# Designing a minibinder against a DUF296 protein

The target is a DUF296 domain-containing protein from Eubacteriales: MNGRYAIVLKSQLGPKKGFITLQANGEELQGILECLGNAHSFNGKVINSDKIKLEGMLHTPLGEVPFYLTGIVEENMLTAAFIVKSQKYELLGLKVNDKEGN

The starting design is a 94-residue minibinder: SLTSAEVIRISRRILRKLARLYRREGRPVVGRIYRVLLKFLRKVERVHRAGAEEALRAAQEEFMRDLAKIFDENPDDIQVLEILFVLESELGKS

Predicted structure:
Amino acid sequence: MNGRYAIVLKSQLGPKKGFITLQANGEELQGILECLGNAHSFNGKVINSDKIKLEGMLHTPLGEVPFYLTGIVEENMLTAAFIVKSQKYELLGLKVNDKEGN
Amino acid sequence: SLTSAEVIRISRRILRKLARLYRREGRPVVGRIYRVLLKFLRKVERVHRAGAEEALRAAQEEFMRDLAKIFDENPDDIQVLEILFVLESELGKS
Repeated sequence: MNGRYAIVLKSQLGPKKGFITLQANGEELQGILECLGNAHSFNGKVINSDKIKLEGMLHTPLGEVPFYLTGIVEENMLTAAFIVKSQKYELLGLKVNDKEGN
Repeated sequence: SLTSAEVIRISRRILRKLARLYRREGRPVVGRIYRVLLKFLRKVERVHRAGAEEALRAAQEEFMRDLAKIFDENPDDIQVLEILFVLESELGKS
């Protein structure tokens, strides 16, 4: 599951594109969400090898906002729910290849 | 879901943050977002005073349409996208 995923977050205002980088070490998960244009770090857990739960803080012009994500990583695809306040957003991701590092 | 009283409290808090941001940066789009939220707040204040809670949803729908226009006009503006996301998450109808 380790790597960078190109993501789309579906919202009432329209789709929001970005990236998520997952770095798992055993059951511990950390990484960076690059959605909405800035990088936002997170920490979480890997559950049953394919399920993830993570949380972090969005640093926005209007202040810091907690976010939560729960989802499934299978091969090169991430499917998740992204939660901020009372809103739940569908998030889909596809793992990207690093052509510069190949 | 949010009551009209809760929407008023949240909107006033966010308006203060937007005013501070606009004073600091002077971006016209931040001023536009401020005016859209202020228009929404004034409608919800009338709903609240009249006890006409059934009209809250229509006000929220108009607000979300106004935000969607700003989103469509600013698809690559990081600051705008983050501000609009906060507004949707705090004040959205769902």

The site combines strands and loops. The target's strands supply hydrophobic side chains, including Leu58, Phe82, Val84 and Tyr89, along with Lys16. Its loops supply Gln12, Leu13, Leu36, Lys85 and the stretch from Thr60 to Leu62. The binder meets this surface mainly with helix 4, supported by helices 1 and 3.

All structures and binding outcomes here are computed, not measured. Each mutant is built on and compared with the current lead, initially the starting design. Mutations always refer to the binder.

## 1. Glu88Ser

Glu88, on helix 4, hydrogen-bonds to the backbone of target Gln12 and rests against target Gln12, Leu13 and Tyr89. With Glu88Ser, predicted binding drops. The mutant cannot be placed reliably on the target, but serine is plausibly too short to reach the same partners.

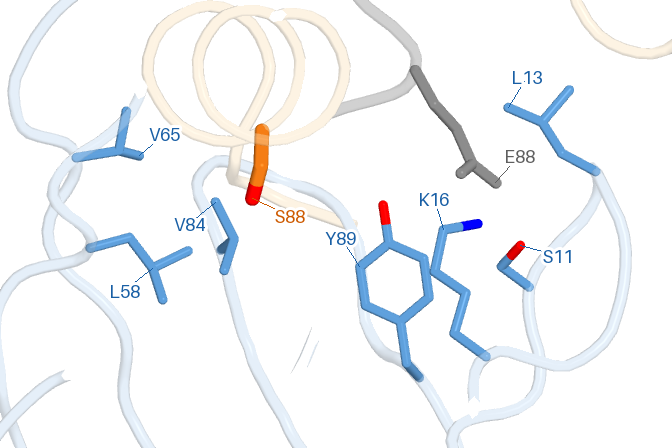
Glu88Ser overlaid on the lead's pose, with the old side chain gray, the new one orange and target residues, including Ser11, Leu13 and Tyr89, blue. Each close-up shows one of several predicted models, with close polar atoms joined by dashes; some don't hold up in repeat predictions, and the text doesn't count them.

## 2. Ser89Trp/Glu90Tyr

On helix 4, Ser89 touches target Val84 and Lys85, and Glu90 forms a salt bridge with that lysine. Ser89Trp/Glu90Tyr leaves a weaker predicted binder. Tryptophan reaches target Leu58, Phe82, Val84 and Tyr89, largely at the expense of binder Phe85. Tyrosine meets target Val65 and Lys85, without a salt bridge. Either mutation could be responsible.

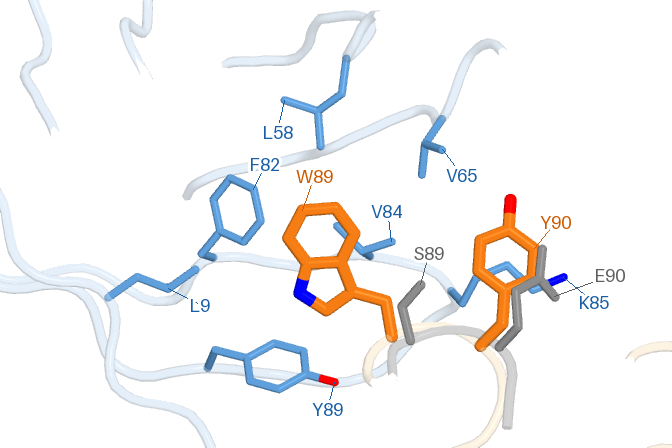
Ser89Trp/Glu90Tyr among target Leu58, Val65, Phe82, Val84, Lys85 and Tyr89.

## 3. Glu88Asn

Glu88Asn replaces the glutamate bonded to the target's Gln12 backbone with an amide. It is expected to lower affinity sharply. The new contacts are uncertain, though asparagine may lack the reach and charge to hold this loop.

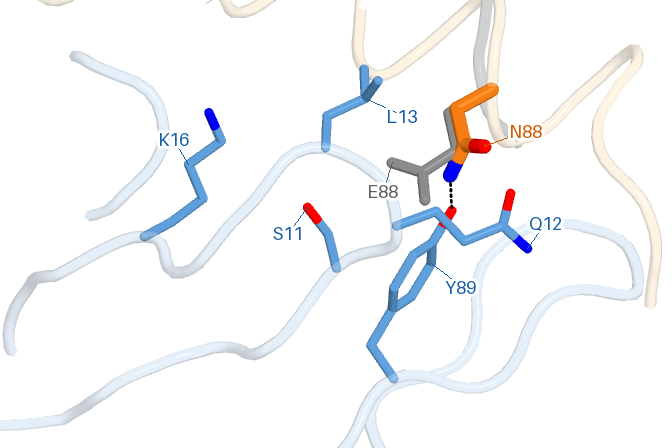
Glu88Asn beside target Ser11, Gln12, Leu13 and Tyr89.

## 4. Glu88Met

Methionine offers a similar length where Glu88 meets target Gln12, Leu13 and Tyr89. Given Glu88Met, computed binding falls steeply. Again there is no trustworthy pose. Together, these replacements suggest that position 88 needs both length and a carboxylate.

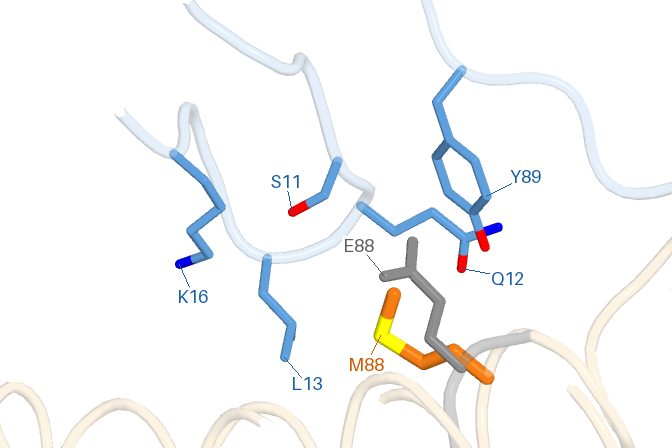
Glu88Met beside target Ser11, Gln12, Leu13 and Tyr89.

## 5. Val86Asn

Val86, on helix 4, lies against target Thr60 and Leu62. Val86Asn leaves predicted binding about as good, and the lead keeps valine. Asparagine still touches the leucine and hydrogen-bonds to the threonine, which may offset the cost of burying a polar group.

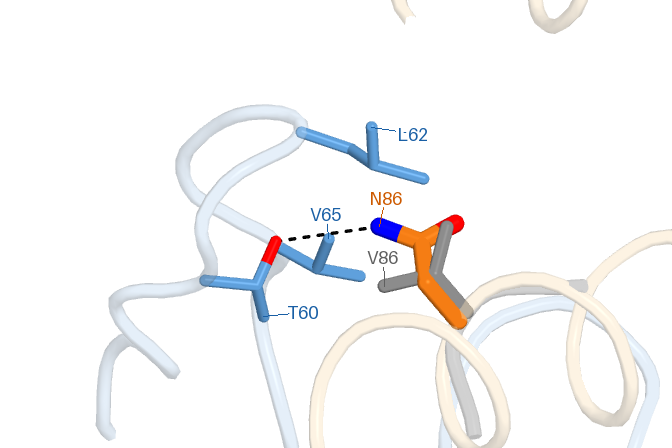
Val86Asn with target Thr60, Leu62 and Val65.

## 6. Lys93Pro

Lys93, in the loop after helix 4, only grazes target Gln12. Lys93Pro is expected to raise affinity, and this mutant becomes the current lead. Proline rests on target Gln12, and its backbone hydrogen-bonds to target Gln12 and Gln87, although binder Phe71 loses its packing against target Leu13. Proline's ring restricts the backbone and probably holds the tail in a shape suited to these bonds.

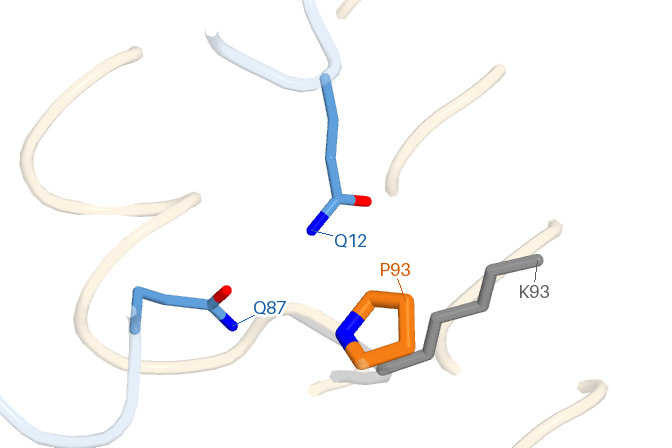
Lys93Pro with target Gln12 and Gln87.

## 7. Lys17Tyr

Lys17, on helix 1, touches target Leu62 and hydrogen-bonds to its backbone. With Lys17Tyr, modelled binding stays about level, so the lead is unchanged. Tyrosine gives up the bond but covers target Pro61 and Leu62. Packing also shifts elsewhere, and gains and losses apparently cancel.

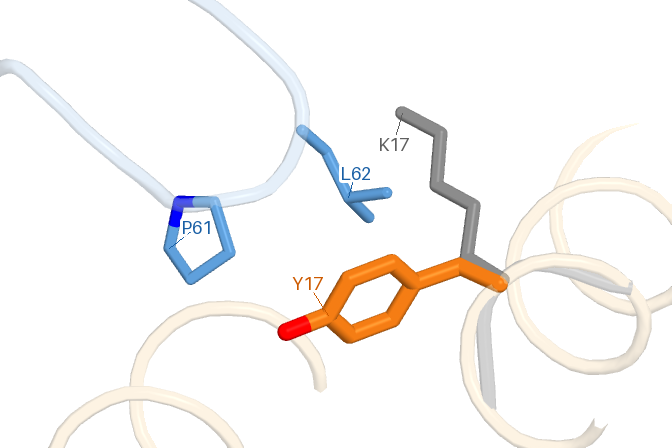
Lys17Tyr near target Pro61 and Leu62, with the previous binder overlaid on the new pose.

## 8. Leu81Glu

Leu81, on helix 4, contacts target Leu36. Leu81Glu makes the design a much stronger predicted binder and is carried forward. Glutamate lies along target Lys16 and forms a salt bridge with it. Pairing with this charge is probably worth more than leucine's hydrophobic contact.

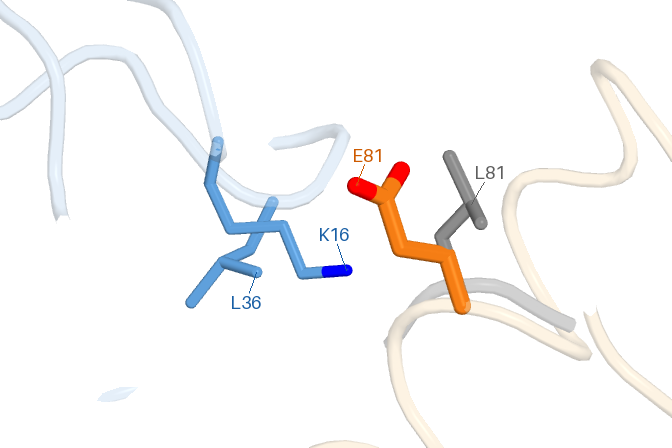
Leu81Glu with target Lys16 and Leu36.

## 9. Ser89Ala

In the current lead, Ser89 touches target Val84. Ser89Ala is expected to leave affinity essentially intact, and serine stays. Alanine makes the same contact, suggesting that the hydroxyl contributes little.

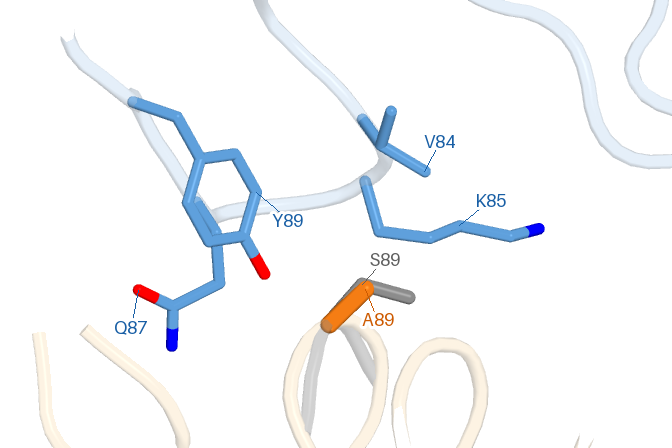
Ser89Ala among target Val84, Lys85, Gln87 and Tyr89.

## 10. Glu90Thr

Binder Glu90 both lies against target Lys85 and pairs with its charge. Given Glu90Thr, predicted binding drops. Threonine touches the lysine without a salt bridge, and binder Pro93 loses its packing against target Gln12. The cause could be the missing charge or threonine's short, beta-branched shape, which suits helices poorly.

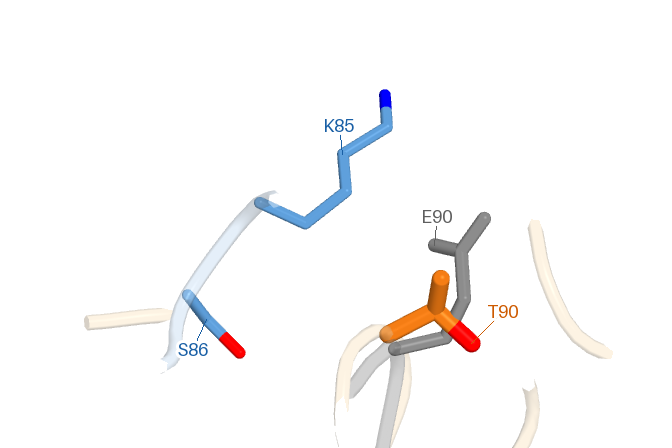
Glu90Thr with target Lys85 and Ser86.

## 11. Glu90Leu

Glu90Leu replaces the same partner of target Lys85 with a hydrophobic residue. It leaves a roughly equal predicted binder, and the lead retains glutamate. Leucine lies against the lysine, while binder Ser89 gains a hydrogen bond to target Tyr89. The salt bridge thus seems dispensable, and leucine's length and helical preference may explain why it fares better than threonine.

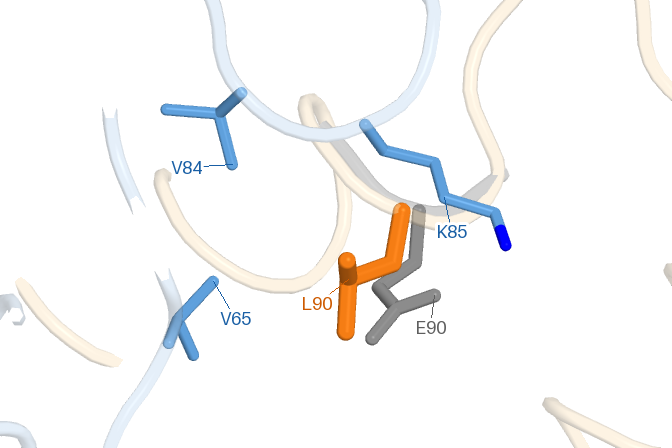
Glu90Leu with target Val65, Val84 and Lys85.

## 12. Val86Ile/Pro93Ser

Binder Val86 contacts target Thr60 and Leu62, while binder Pro93 bonds through its backbone to target Gln12 and Gln87. Val86Ile/Pro93Ser is expected to lower affinity greatly. Isoleucine keeps valine's contacts and adds target Val65, but serine only brushes the two glutamines. A loosened tail is a plausible cause, although the pair does not separate the two effects.

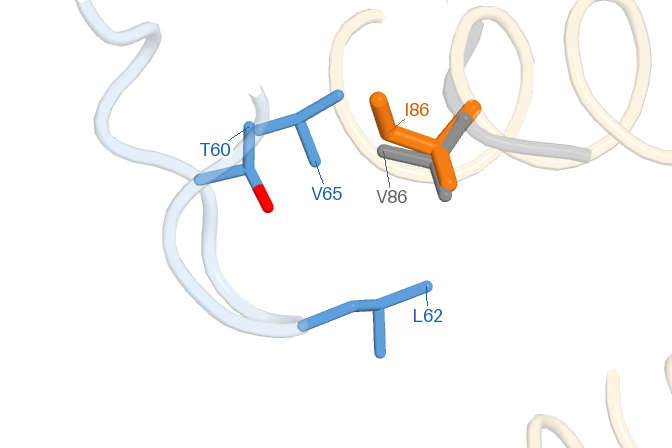
Val86Ile with target Thr60, Leu62 and Val65.

## 13. Ile14Leu/Phe71Lys

Ile14, on helix 1, scarcely reaches target Leu62, and Phe71, on helix 3, only skims target Leu13 and Lys16. With Ile14Leu/Phe71Lys, computed binding rises, and both mutations enter the lead. The new leucine remains marginal, whereas the new lysine lies against target Leu13 and hydrogen-bonds to its backbone. Binder Leu67 also gains contact with that residue. A firmer hold on this loop may explain the gain, but neither mutation is tested alone.

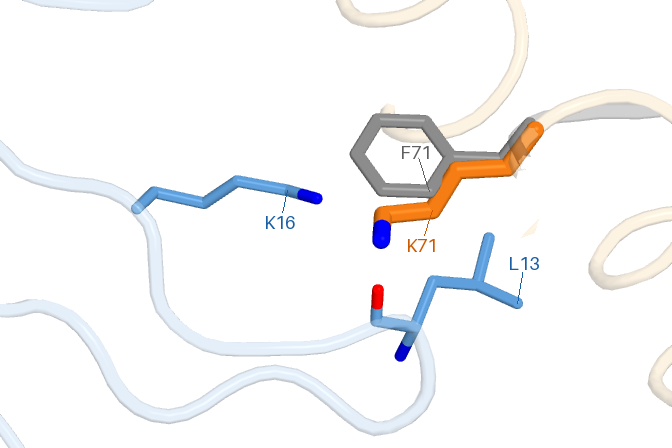
Phe71Lys with target Leu13 and Lys16.

## 14. Val86Leu/Pro93Thr

Val86Leu/Pro93Thr changes the valine against target Thr60 and Leu62 and the proline against target Gln12 and Gln87. It leaves a far weaker predicted binder. Leucine trades target Thr60 for Val65. Threonine hydrogen-bonds to both glutamines but lacks proline's packing and backbone bond to target Gln12. Extra bulk on the helix, a more flexible tail or both may be responsible.

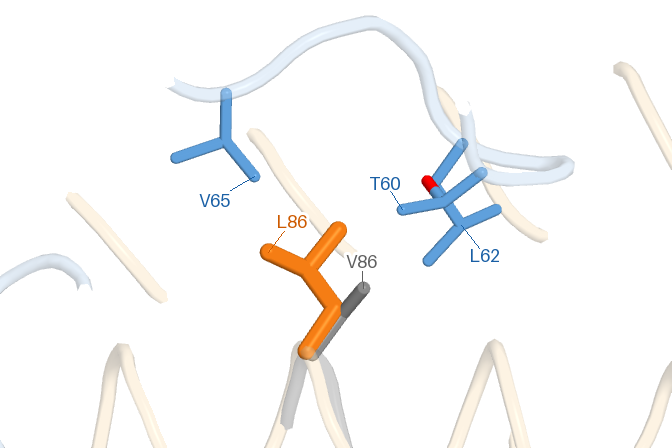
Val86Leu with target Thr60, Leu62 and Val65.

## 15. Ile83Trp

Ile83, on helix 4, sits against target Pro61. Ile83Trp is expected to lower affinity. Tryptophan reaches both Pro61 and Leu62 on the target, but binder Lys17 loses its hydrogen bond to that leucine's backbone, and binder Leu18 loses contact too. The large ring probably disturbs the seating of helix 1.

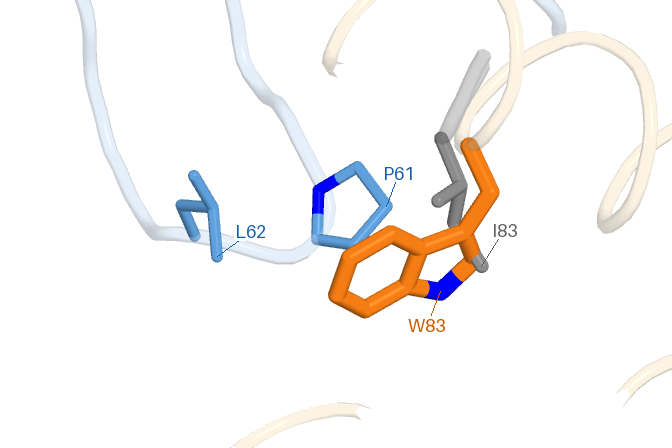
Ile83Trp with target Pro61 and Leu62.

## 16. Glu82Asn

Glu82, on helix 4, touches target Leu36 and Pro61. Given Glu82Asn, modelled binding stays about level, and the lead stands. Asparagine keeps both contacts, adds target Thr60 and hydrogen-bonds to the backbone of target Leu36. Charge seems unnecessary here, and the contacts do not explain why the extra bond brings no gain.

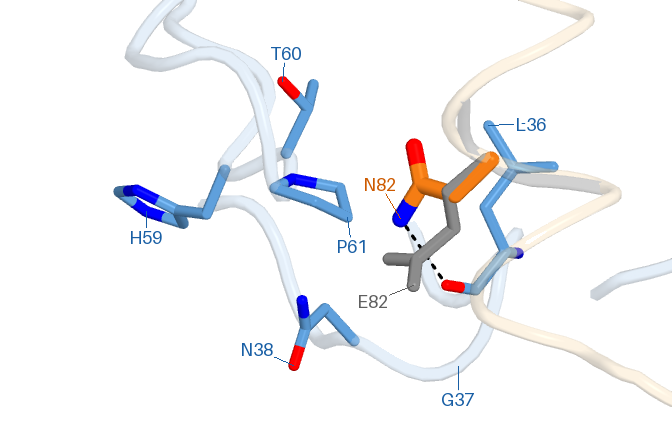
Glu82Asn among target Leu36, Gly37, Asn38, Thr60 and Pro61.

## 17. Pro93Asn

Binder Pro93 ties the tail to target Gln12 and Gln87. Pro93Asn leaves a weaker predicted binder. Asparagine keeps the backbone bond to target Gln87 but loses target Gln12. This single mutation supports the inference that proline itself matters.

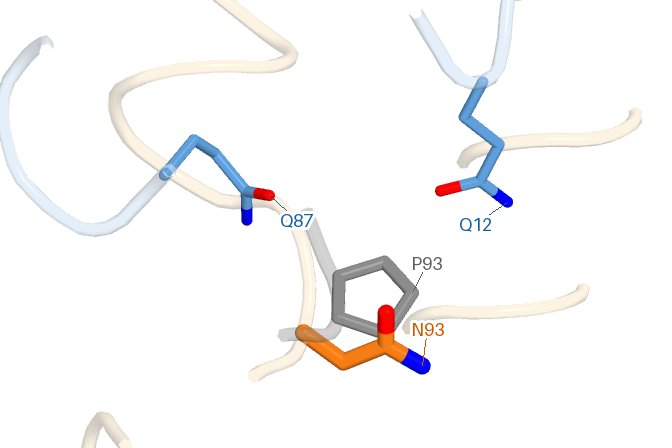
Pro93Asn with target Gln12 and Gln87.

## What the target wants

The best design carries Ile14Leu/Phe71Lys/Leu81Glu/Pro93 in its chain, with that proline coming from Lys93Pro. It is predicted to bind far better than the start, with a confidently modelled interface.

Its sequence is: SLTSAEVIRISRRLLRKLARLYRREGRPVVGRIYRVLLKFLRKVERVHRAGAEEALRAAQEEFMRDLAKIKDENPDDIQVEEILFVLESELGPS

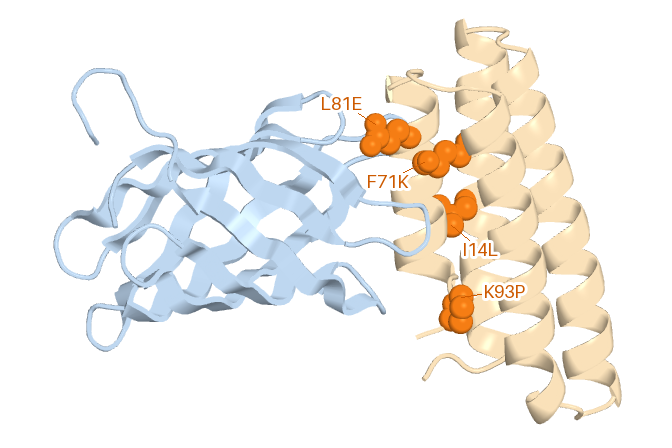
The final complex, with the target pale blue, the binder pale orange and side chains that differ from the start as orange spheres.

The predictions favor a hydrophobic center on helix 4, surrounded by well-placed polar groups. Binder Phe85, never varied here, sits against target Leu9, Leu36, Val84 and Tyr89. Beside it, glutamate is strongly preferred at position 81, pairing with target Lys16, and at position 88, hydrogen-bonding to target Ser11, Tyr89 and the Gln12 backbone. Proline at binder position 93 secures the tail against target Gln12 and Gln87. Lysine at 71, favored together with leucine at 14, engages the target's Leu13 backbone.

Other binder positions are more permissive: 17 accepts tyrosine, 82 and 86 asparagine, 89 alanine and 90 leucine. The predictions argue against replacing binder Glu88 or Pro93, and against threonine at 90 or tryptophan at 83. Tryptophan at 89, tyrosine at 90 and larger hydrophobic residues at 86 are suspect, though seen only in double mutants. Overall, they favor side chains that reach a nearby partner without displacing their neighbors' contacts.